The target is a clan AA aspartic protease from Archaeoglobales, possibly a single domain of it.

Target sequence: MKFFPLVEFPCLGIKVENAFTGKRYPESGEVVAIIDTGYEGFLMLPEDIFTQLEFSKLSMSERTLLMPDGRILKTKGTYGFVIVNDYRVDGFIETSEIGEVILGLEFLSNFRITFDFCLKRLEIDTC

Starting binder: SLVEEIVERVRRELPKALERAEEKGLDIEELVENLLKRLEEGPIIFRPPDEDRSSPPEIIRFKGLSEEEKIEIVLEFFEKAMN

Backbone model:
């Protein structure tokens, strides 16, 4: 499975799914997710997207993340799917005050990933 | 039906998850139907709970599983989401 960055930083086109409510975001096409190896979790979503997917209907857990600048970030989340190409990737999807769509180490750990900054390519393969 | 069998298994084996779903006003049969539909749409990349993170993830092709295997996986996802 291969992906190519479209911008100056690593990113990936995805869909997010709440399999229990049948909700997906976006309903057509993909949303660009920032790949951030400094984020330990799986997927961070802005609150409006998290709410649109109806994740609050499920049991939610809280996490406390320590940001690189020393701030403490409180999140809440539950389990869902990230859809990339034809694969559904199971993981903990959480929301916070950060208004970005971010994929972290828990997501990346499902893949063999090659960053090629010379060719401006991101390559993602199953293990 | 597979939906009815899974709902019965949830009632028997996951009483706390069932209670939480009912407290939130959720229709368990509908949740199971939705989950089954999505799990059958394509391959699933999954890490079993409590497993060492150094182990490779599993790729599950749900359509090819036996009925019992399908039930076990649905119960696991249901428990994760409702427990």
């Amino acid at each position: 499975m291969k992906f190519f960055p479209l911008v100056e930083f690593p990113c990936l086109g995805i869909k997010v799914e709440n399999a229990f409510t049948g909700k997906r975001y976006p309903e057509s096409g993909e949303v660009v997710a920032i790949i951030d190896t400094g984020y330990e979790g799986f997927l961070m979503l802005p609150e409006d997207i998290f709410t649109q997917l109806e994740f609050s209907k499920l049991s939610m857990s809280e996490r406390t993340l320590l940001m690189p600048d020393g701030r403490i970030l409180k999140t809440k989340g539950t389990y869902g799917f990230v859809i990339v190409n034809d694969y559904r990737v199971d993981g903990f999807i959480e929301t916070s005050e950060i208004g970005e769509v971010i994929l972290g180490l828990e997501f990346l750990s499902n893949f063999r990933i090659t960053f090629d900054f010379c060719l401006k390519r991101l390559e993602i393969d199953t293990c | 039906s597979l939906v009815e069998e899974i709902v019965e298994r949830v009632r028997r084996e996951l009483p706390k998850a069932l209670e939480r779903a009912e407290e939130k006003g959720l229709d368990i049969e509908e949740l199971v139907e939705n989950l089954l539909k999505r799990l059958e749409e394509g391959p699933i990349i999954f890490r079993p709970p409590d497993e060492d993170r150094s182990s490779p993830p599993e790729i599950i092709r749900f359509k090819g599983l036996s009925e019992e295997e399908k039930i076990e996986i649905v119960l696991e996802f249901f428990e994760k989401a409702m427990n």

Nothing here was measured: the structures and all changes in binding are computed predictions.

With p.Phe77Met, the binder's predicted hold on the target tightened. In the binder's fourth helix, Phe77 had rested against the target's Phe81 and Asp90; methionine kept Phe81 and traded the aspartate for Tyr79. A flexible, greasy chain may fit these two aromatics better than a rigid ring does. Elsewhere, the binder's Arg47 gained a backbone hydrogen bond to target Asp90, and its Arg53 a salt bridge to target Glu106. This mutant became the current lead.

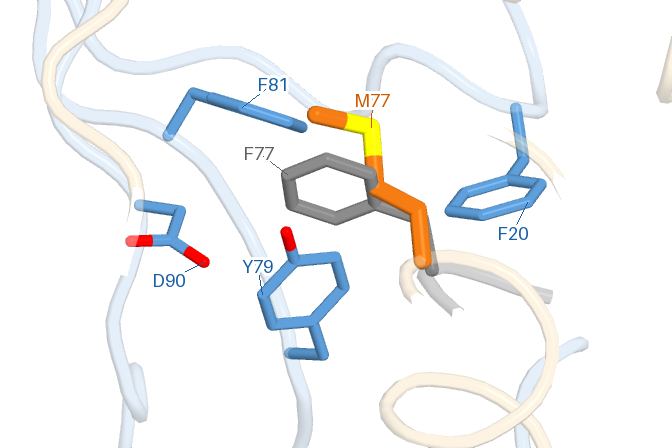
p.Phe77Met beside target Phe20, Tyr79, Phe81 and Asp90, with the old side chain gray, the new one orange and target residues blue. In every panel, a dashed line is a polar contact in that particular model; the text follows the consensus of the predictions, so the two can differ.

The mutant p.Arg47Lys + p.Arg53Tyr was predicted to be a worse binder than the current lead. In a binder loop, Arg47 had hydrogen-bonded to the target's Asp90, Ser109 and Asn110, whereas lysine reached only Ser109. Tyrosine at 53 lost the salt bridge to target Glu106 and found no stable partner. Either loss could have been responsible.

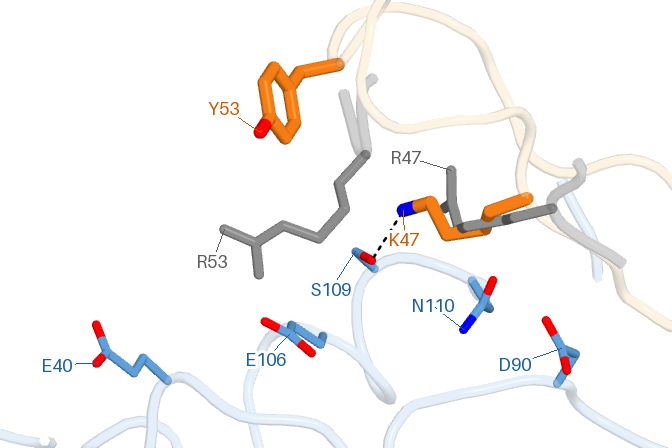
p.Arg47Lys + p.Arg53Tyr near target Asp90, Glu106, Ser109 and Asn110.

Predicted affinity fell sharply with p.Arg20Asp + p.Pro43His. The binder's Arg20, in its second helix, had only grazed target Ser59. Its Pro43, just before the first strand, had lain against target Asp86 and Tyr87 and paired backbones with Arg88. The mutant could not be placed reliably on the target, leaving no new contacts to interpret.

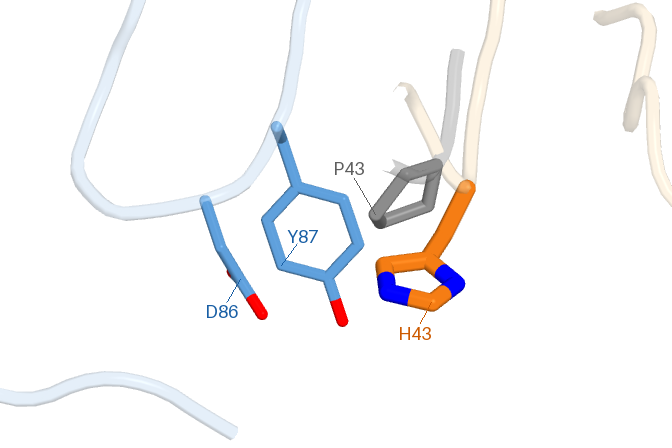
p.Pro43His beside target Asp86 and Tyr87.

With p.Met82Phe, the modelled grip was essentially unchanged. Near the end of the binder's fourth helix, phenylalanine kept methionine's contact with target Leu58 and its backbone hydrogen bond to Ser59, and also reached Phe20. The binder's Lys24 lost touch with target Leu58, perhaps offsetting the gain.

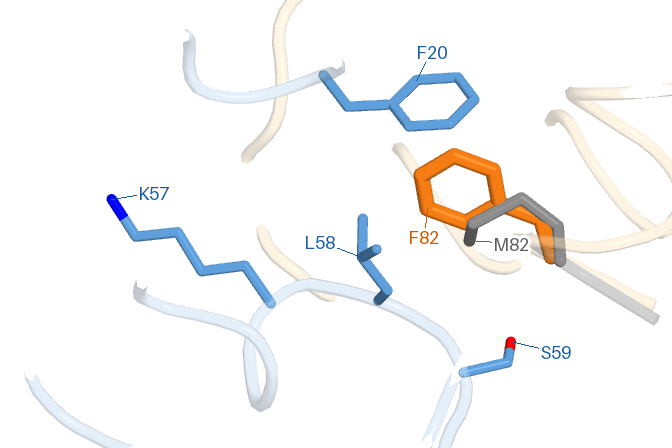
p.Met82Phe among target Phe20, Lys57, Leu58 and Ser59.

The pair p.Pro57Gly + p.Ala81Val was probably neutral, according to the prediction. Glycine in the binder loop replaced proline's packing against target Asn110 with a backbone hydrogen bond. Valine in the fourth helix kept alanine's contacts with target Phe20, Tyr79 and Ser59 and added Leu58. There seemed to be room for it, but the pair was not carried forward.

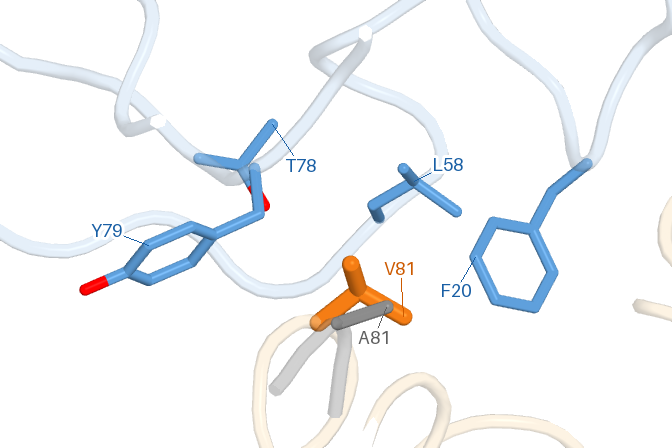
p.Ala81Val among target Phe20, Leu58, Thr78 and Tyr79.

Computed affinity dropped below that of the current lead with p.Ile45Gln. From the binder's first strand, Ile45 had nestled among target Tyr87, Val89, Asn110 and Phe111. Glutamine preserved the backbone pairing with target Arg88 and Asp90 but lost Tyr87 and Asn110. A polar amide likely suited this largely hydrophobic patch poorly.

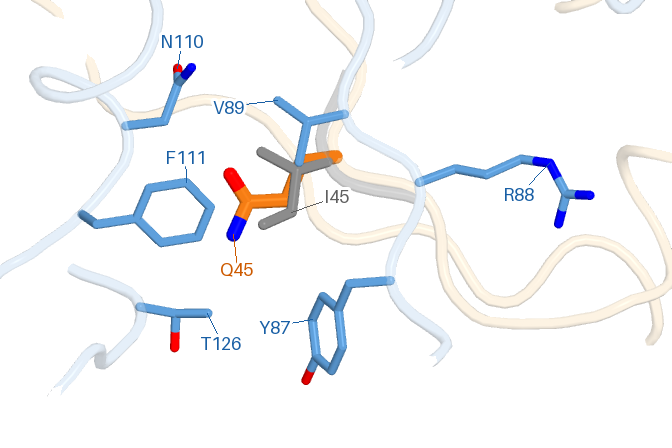
p.Ile45Gln among target Tyr87, Val89, Asn110 and Phe111.

With p.Glu41Asp + p.Ile44Phe, the predicted hold loosened. In the binder's third helix, aspartate kept glutamate's salt bridges to target Arg24 and Arg88 and no longer sat near the like-charged Glu17. Phenylalanine at 44 leaned on target Arg88, which isoleucine had only brushed. Both looked harmless locally, but the binder's Ile45 lost its backbone bond to target Asp90, so the strand pairing may have suffered.

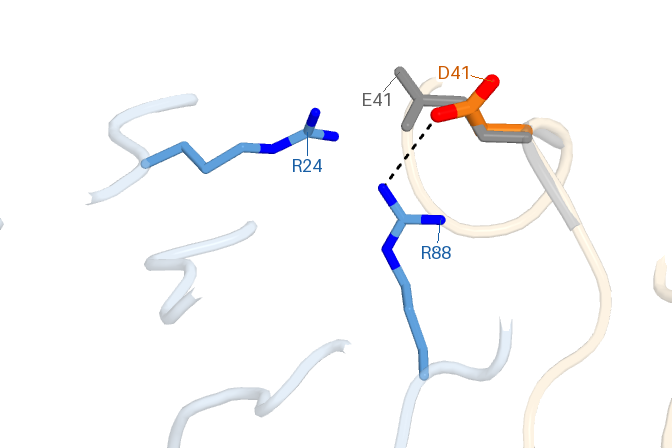
p.Glu41Asp beside target Arg24 and Arg88.

The model made p.Pro43Arg a much worse binder. Arginine kept proline's contact with target Tyr87 and backbone bond to Arg88, and even added a salt bridge to Asp86 and further hydrogen bonds. Farther away, however, the binder lost backbone bonds to target Ala19 and Asp90 and the salt bridge to Glu106. Proline's rigidity may help set up the binder's strand, which would also fit the earlier result with histidine here.

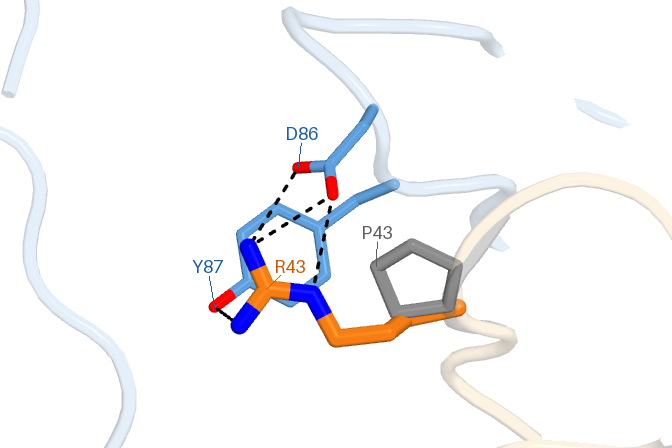
p.Pro43Arg beside target Asp86 and Tyr87.

Modelled affinity was greatly diminished by p.Asn34Asp + p.Arg38Glu. Both positions lie in the binder's third helix, where Asn34 had hydrogen-bonded to the backbone of target Phe20, and Arg38 had bonded to Gly22 and formed a salt bridge with Glu17. No trustworthy pose emerged. Two new acids near target Glu17 plausibly caused repulsion, though their effects could not be separated.

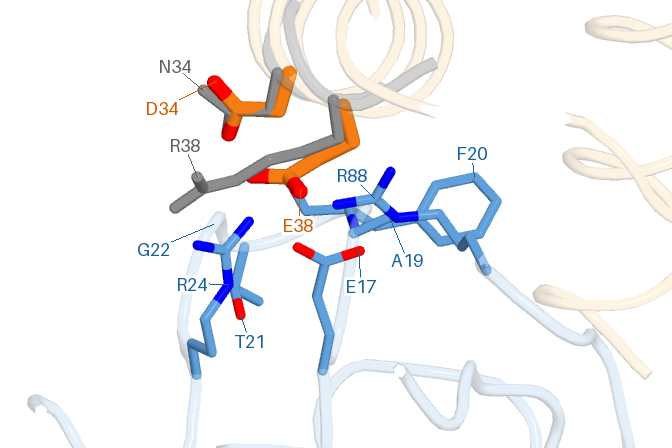
p.Asn34Asp + p.Arg38Glu, laid onto the earlier design's pose, near target Glu17, Phe20, Gly22 and Arg24.

With p.Phe78Tyr, the computed hold stayed about the same. Phe78, in the binder's fourth helix, had pressed against target Phe20, while tyrosine made only glancing contact. New packing by the binder's Leu35 and Ala81 may have compensated.

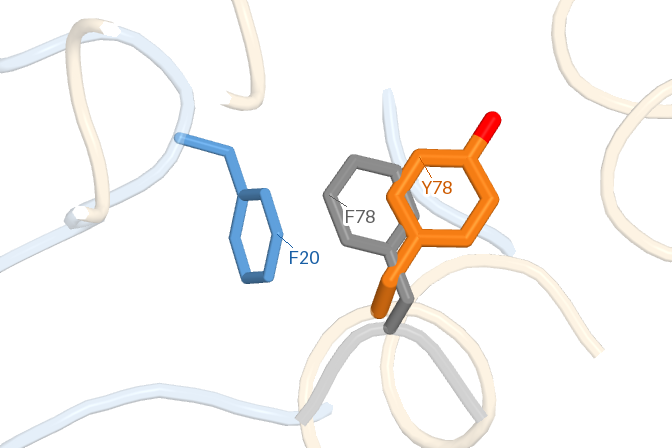
p.Phe78Tyr beside target Phe20.

The mutant p.Glu4Arg + p.Met77Phe came out as a weaker predicted binder. Position 4, in the binder's first helix, had no lasting target contact with either side chain. Phenylalanine at 77 again exchanged target Tyr79 for Asp90, and the binder's strand and adjoining loop lost their backbone bonds to that aspartate. The reversion was the likelier cause, although the charge swap could have contributed.

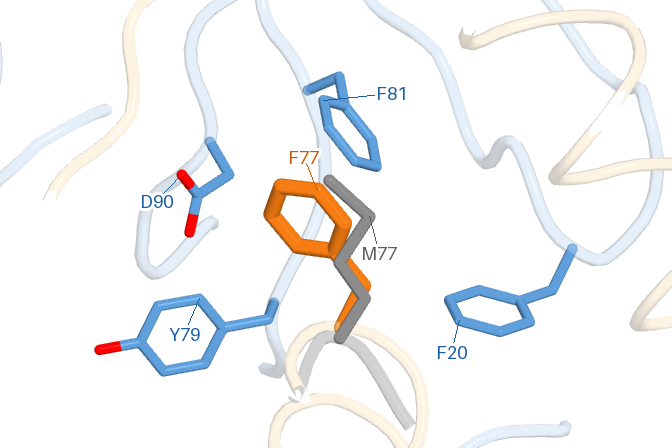
p.Met77Phe beside target Phe20, Tyr79, Phe81 and Asp90.

Predicted affinity was retained with p.Ile45Leu. On the binder's strand, leucine kept target Tyr87, Val89 and Phe111, swapped Asn110 for Thr126 and lost the backbone bond to Asp90. Set beside the glutamine result, this suggested that hydrophobic character mattered more here than exact shape.

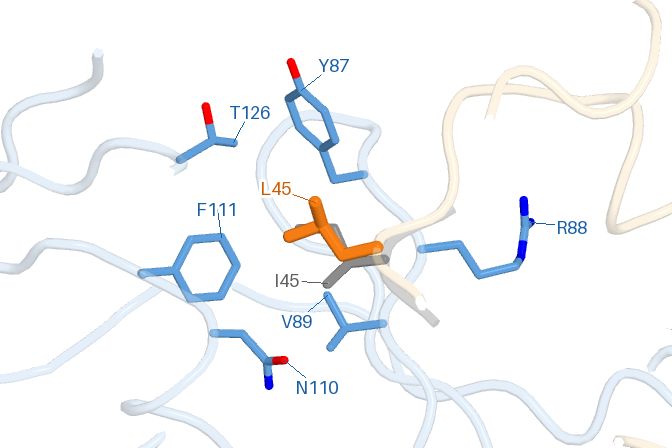
p.Ile45Leu among target Tyr87, Val89, Asn110, Phe111 and Thr126.

With p.Leu31Ala + p.Met82Phe, the modelled grip tightened. Alanine in the binder's third helix still touched target Phe20, as leucine had. Phe82 kept target Leu58 and added Phe20, but gave up the backbone bond to Ser59. The binder's Leu26 also moved onto target Phe20, and its Asn34 gained a hydrogen bond to Thr21. Since p.Met82Phe alone had been neutral, the smaller residue at 31 may have let its neighbours close around the target's ring, though it was never tried by itself. This mutant became the current lead.

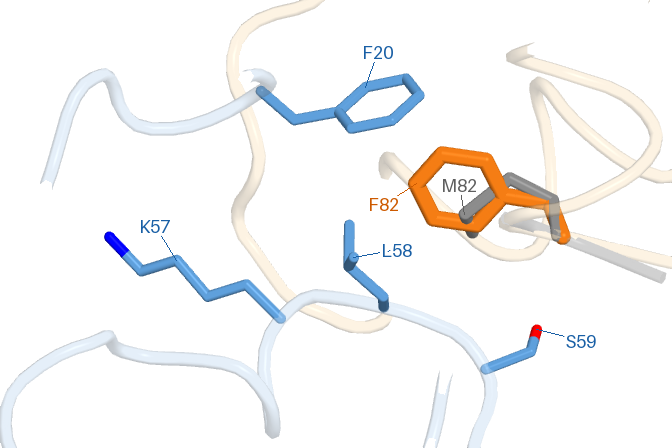
p.Met82Phe among target Phe20, Lys57, Leu58 and Ser59.

Against this current lead, p.Lys24His + p.Asn34Met was predicted to be neutral. Histidine in the binder's second helix kept lysine's contacts with target Lys57 and Leu58 and added Ser59. Methionine lost asparagine's hydrogen bonds to target Phe20 and Thr21 and touched only Gly22, so those bonds appeared dispensable in this combination.

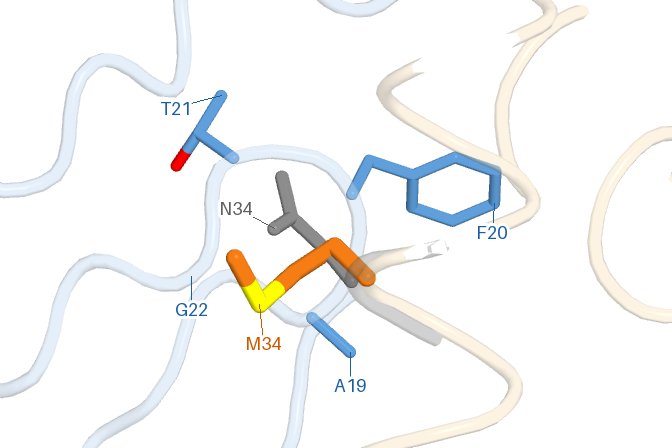
p.Asn34Met beside target Ala19, Phe20, Thr21 and Gly22.

Computed affinity held steady with p.Ile59Leu. On the binder's second strand, leucine kept isoleucine's contact with target Tyr87 but lost Thr126. A similar hydrophobic side chain was apparently enough.

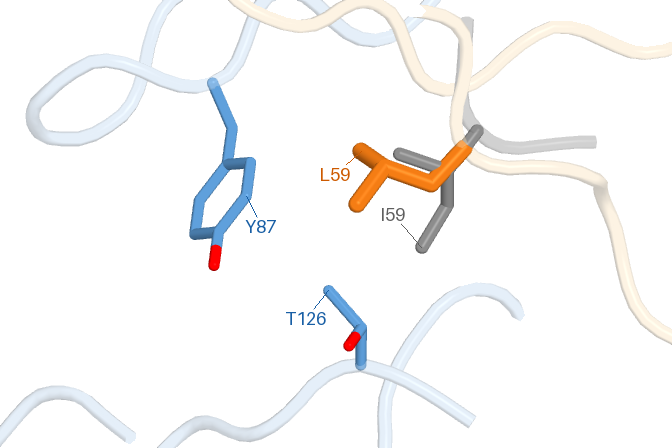
p.Ile59Leu beside target Tyr87 and Thr126.

With p.Ile44Val + p.Ala81Leu, the predicted hold loosened greatly. Valine at binder position 44 skimmed target Phe81 and Arg88, just as isoleucine had. Leucine at binder position 81 kept target Phe20, Tyr79 and Ser59 but lost Leu58, and the binder's Asn34 came away from Thr21. Leucine may have been too bulky for this spot, but the valine could not be ruled out.

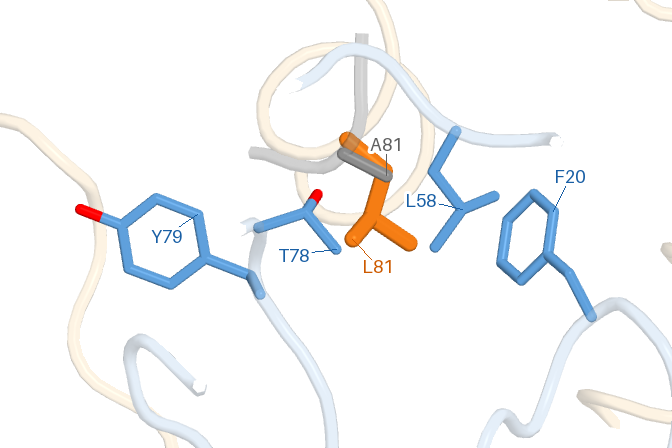
p.Ala81Leu among target Phe20, Leu58, Thr78 and Tyr79.

The model rated p.Ala81Gly as probably neutral. Glycine surrendered alanine's packing against target Phe20, Leu58 and Tyr79, yet kept the backbone bond to Ser59. This binder position seemed to need little from its side chain.

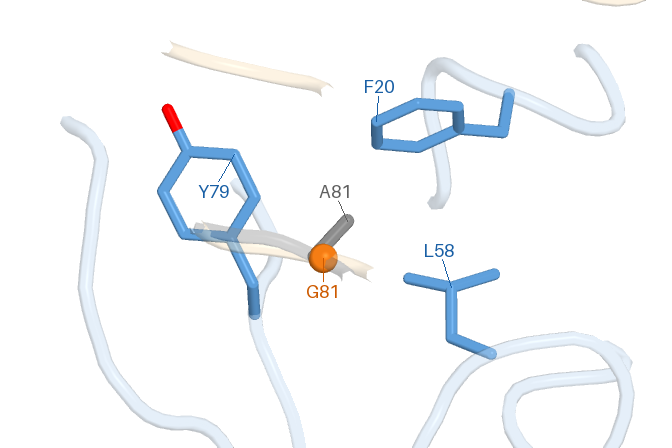
p.Ala81Gly among target Phe20, Leu58 and Tyr79.

Modelled affinity declined with p.Leu26Glu + p.Phe46Leu. In the loop after the binder's second helix, Leu26 had covered target Phe20; glutamate lay against Lys57 instead, and the binder's Asn34 again lost target Thr21. Leucine at 46 kept phenylalanine's contact with target Asp90. Removing hydrophobic cover from Phe20 was a plausible cause, though not an isolated one.

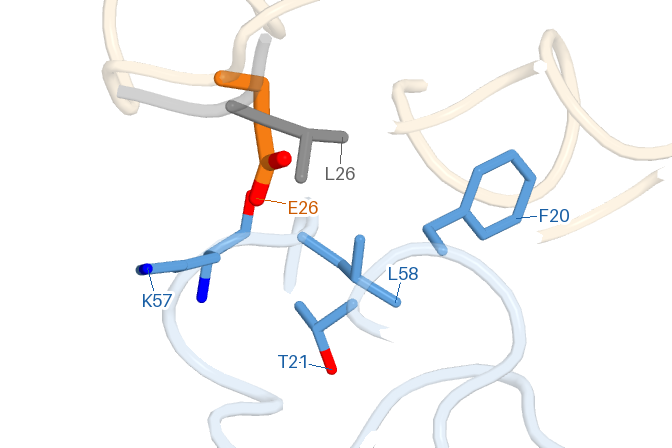
p.Leu26Glu near target Phe20, Thr21, Lys57 and Leu58.

With p.Met77Phe alone, the computed hold loosened. The ring kept methionine's contacts with target Tyr79 and Phe81 and added Asp90, but the binder's Leu26 and Asn34 stopped packing against target Phe20. The stiffer side chain may have nudged the helices out of place, and the result confirmed the predicted preference for methionine.

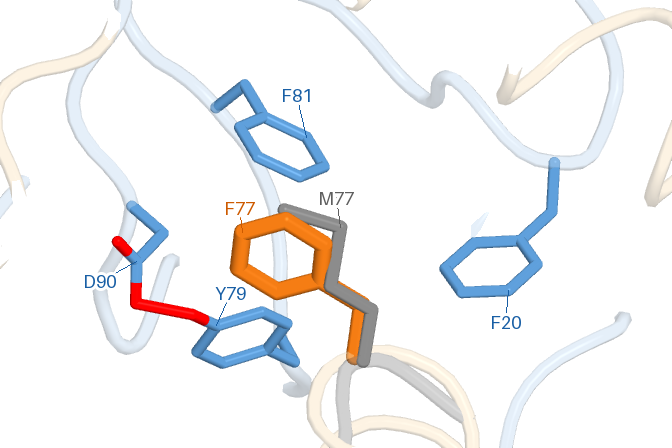
p.Met77Phe beside target Phe20, Tyr79, Phe81 and Asp90.

The best design overall carried p.Leu31Ala + p.Phe77Met + p.Met82Phe. It had a confidently modelled interface and was predicted to bind far better than the starting binder.

Final binder: SLVEEIVERVRRELPKALERAEEKGLDIEEAVENLLKRLEEGPIIFRPPDEDRSSPPEIIRFKGLSEEEKIEIVLEMFEKAFN

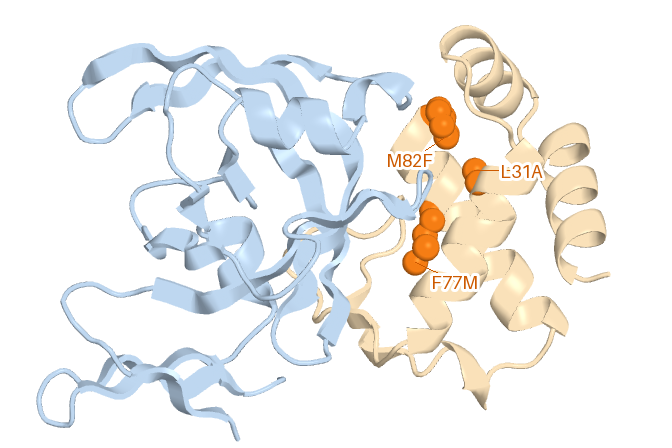
The final complex, with the target pale blue, the binder pale orange and side chains that differ from the start as orange spheres.

The predictions favored a binder that surrounded the target's Phe20 with hydrophobic side chains: Leu26, Leu35, Phe78 and Phe82, alongside a small Ala31. They preferred methionine to phenylalanine at binder position 77, against target Tyr79 and Phe81, and tolerated a small residue at binder position 81, whose backbone bonded to target Ser59.

They also favored a binder strand paired with target Arg88 and Asp90, with proline at 43 and isoleucine or leucine at 45 facing target Tyr87, Val89 and Phe111. Around these patches, the best design placed Arg38 opposite target Glu17, Glu41 opposite target Arg24 and Arg88, and Arg47 by target Asn110. The clearest substitutions to avoid were arginine for Pro43, glutamine for Ile45 and phenylalanine for Met77. Acids at binder positions 26, 34 and 38 and leucine at 81 also looked risky, although they were only seen in paired substitutions.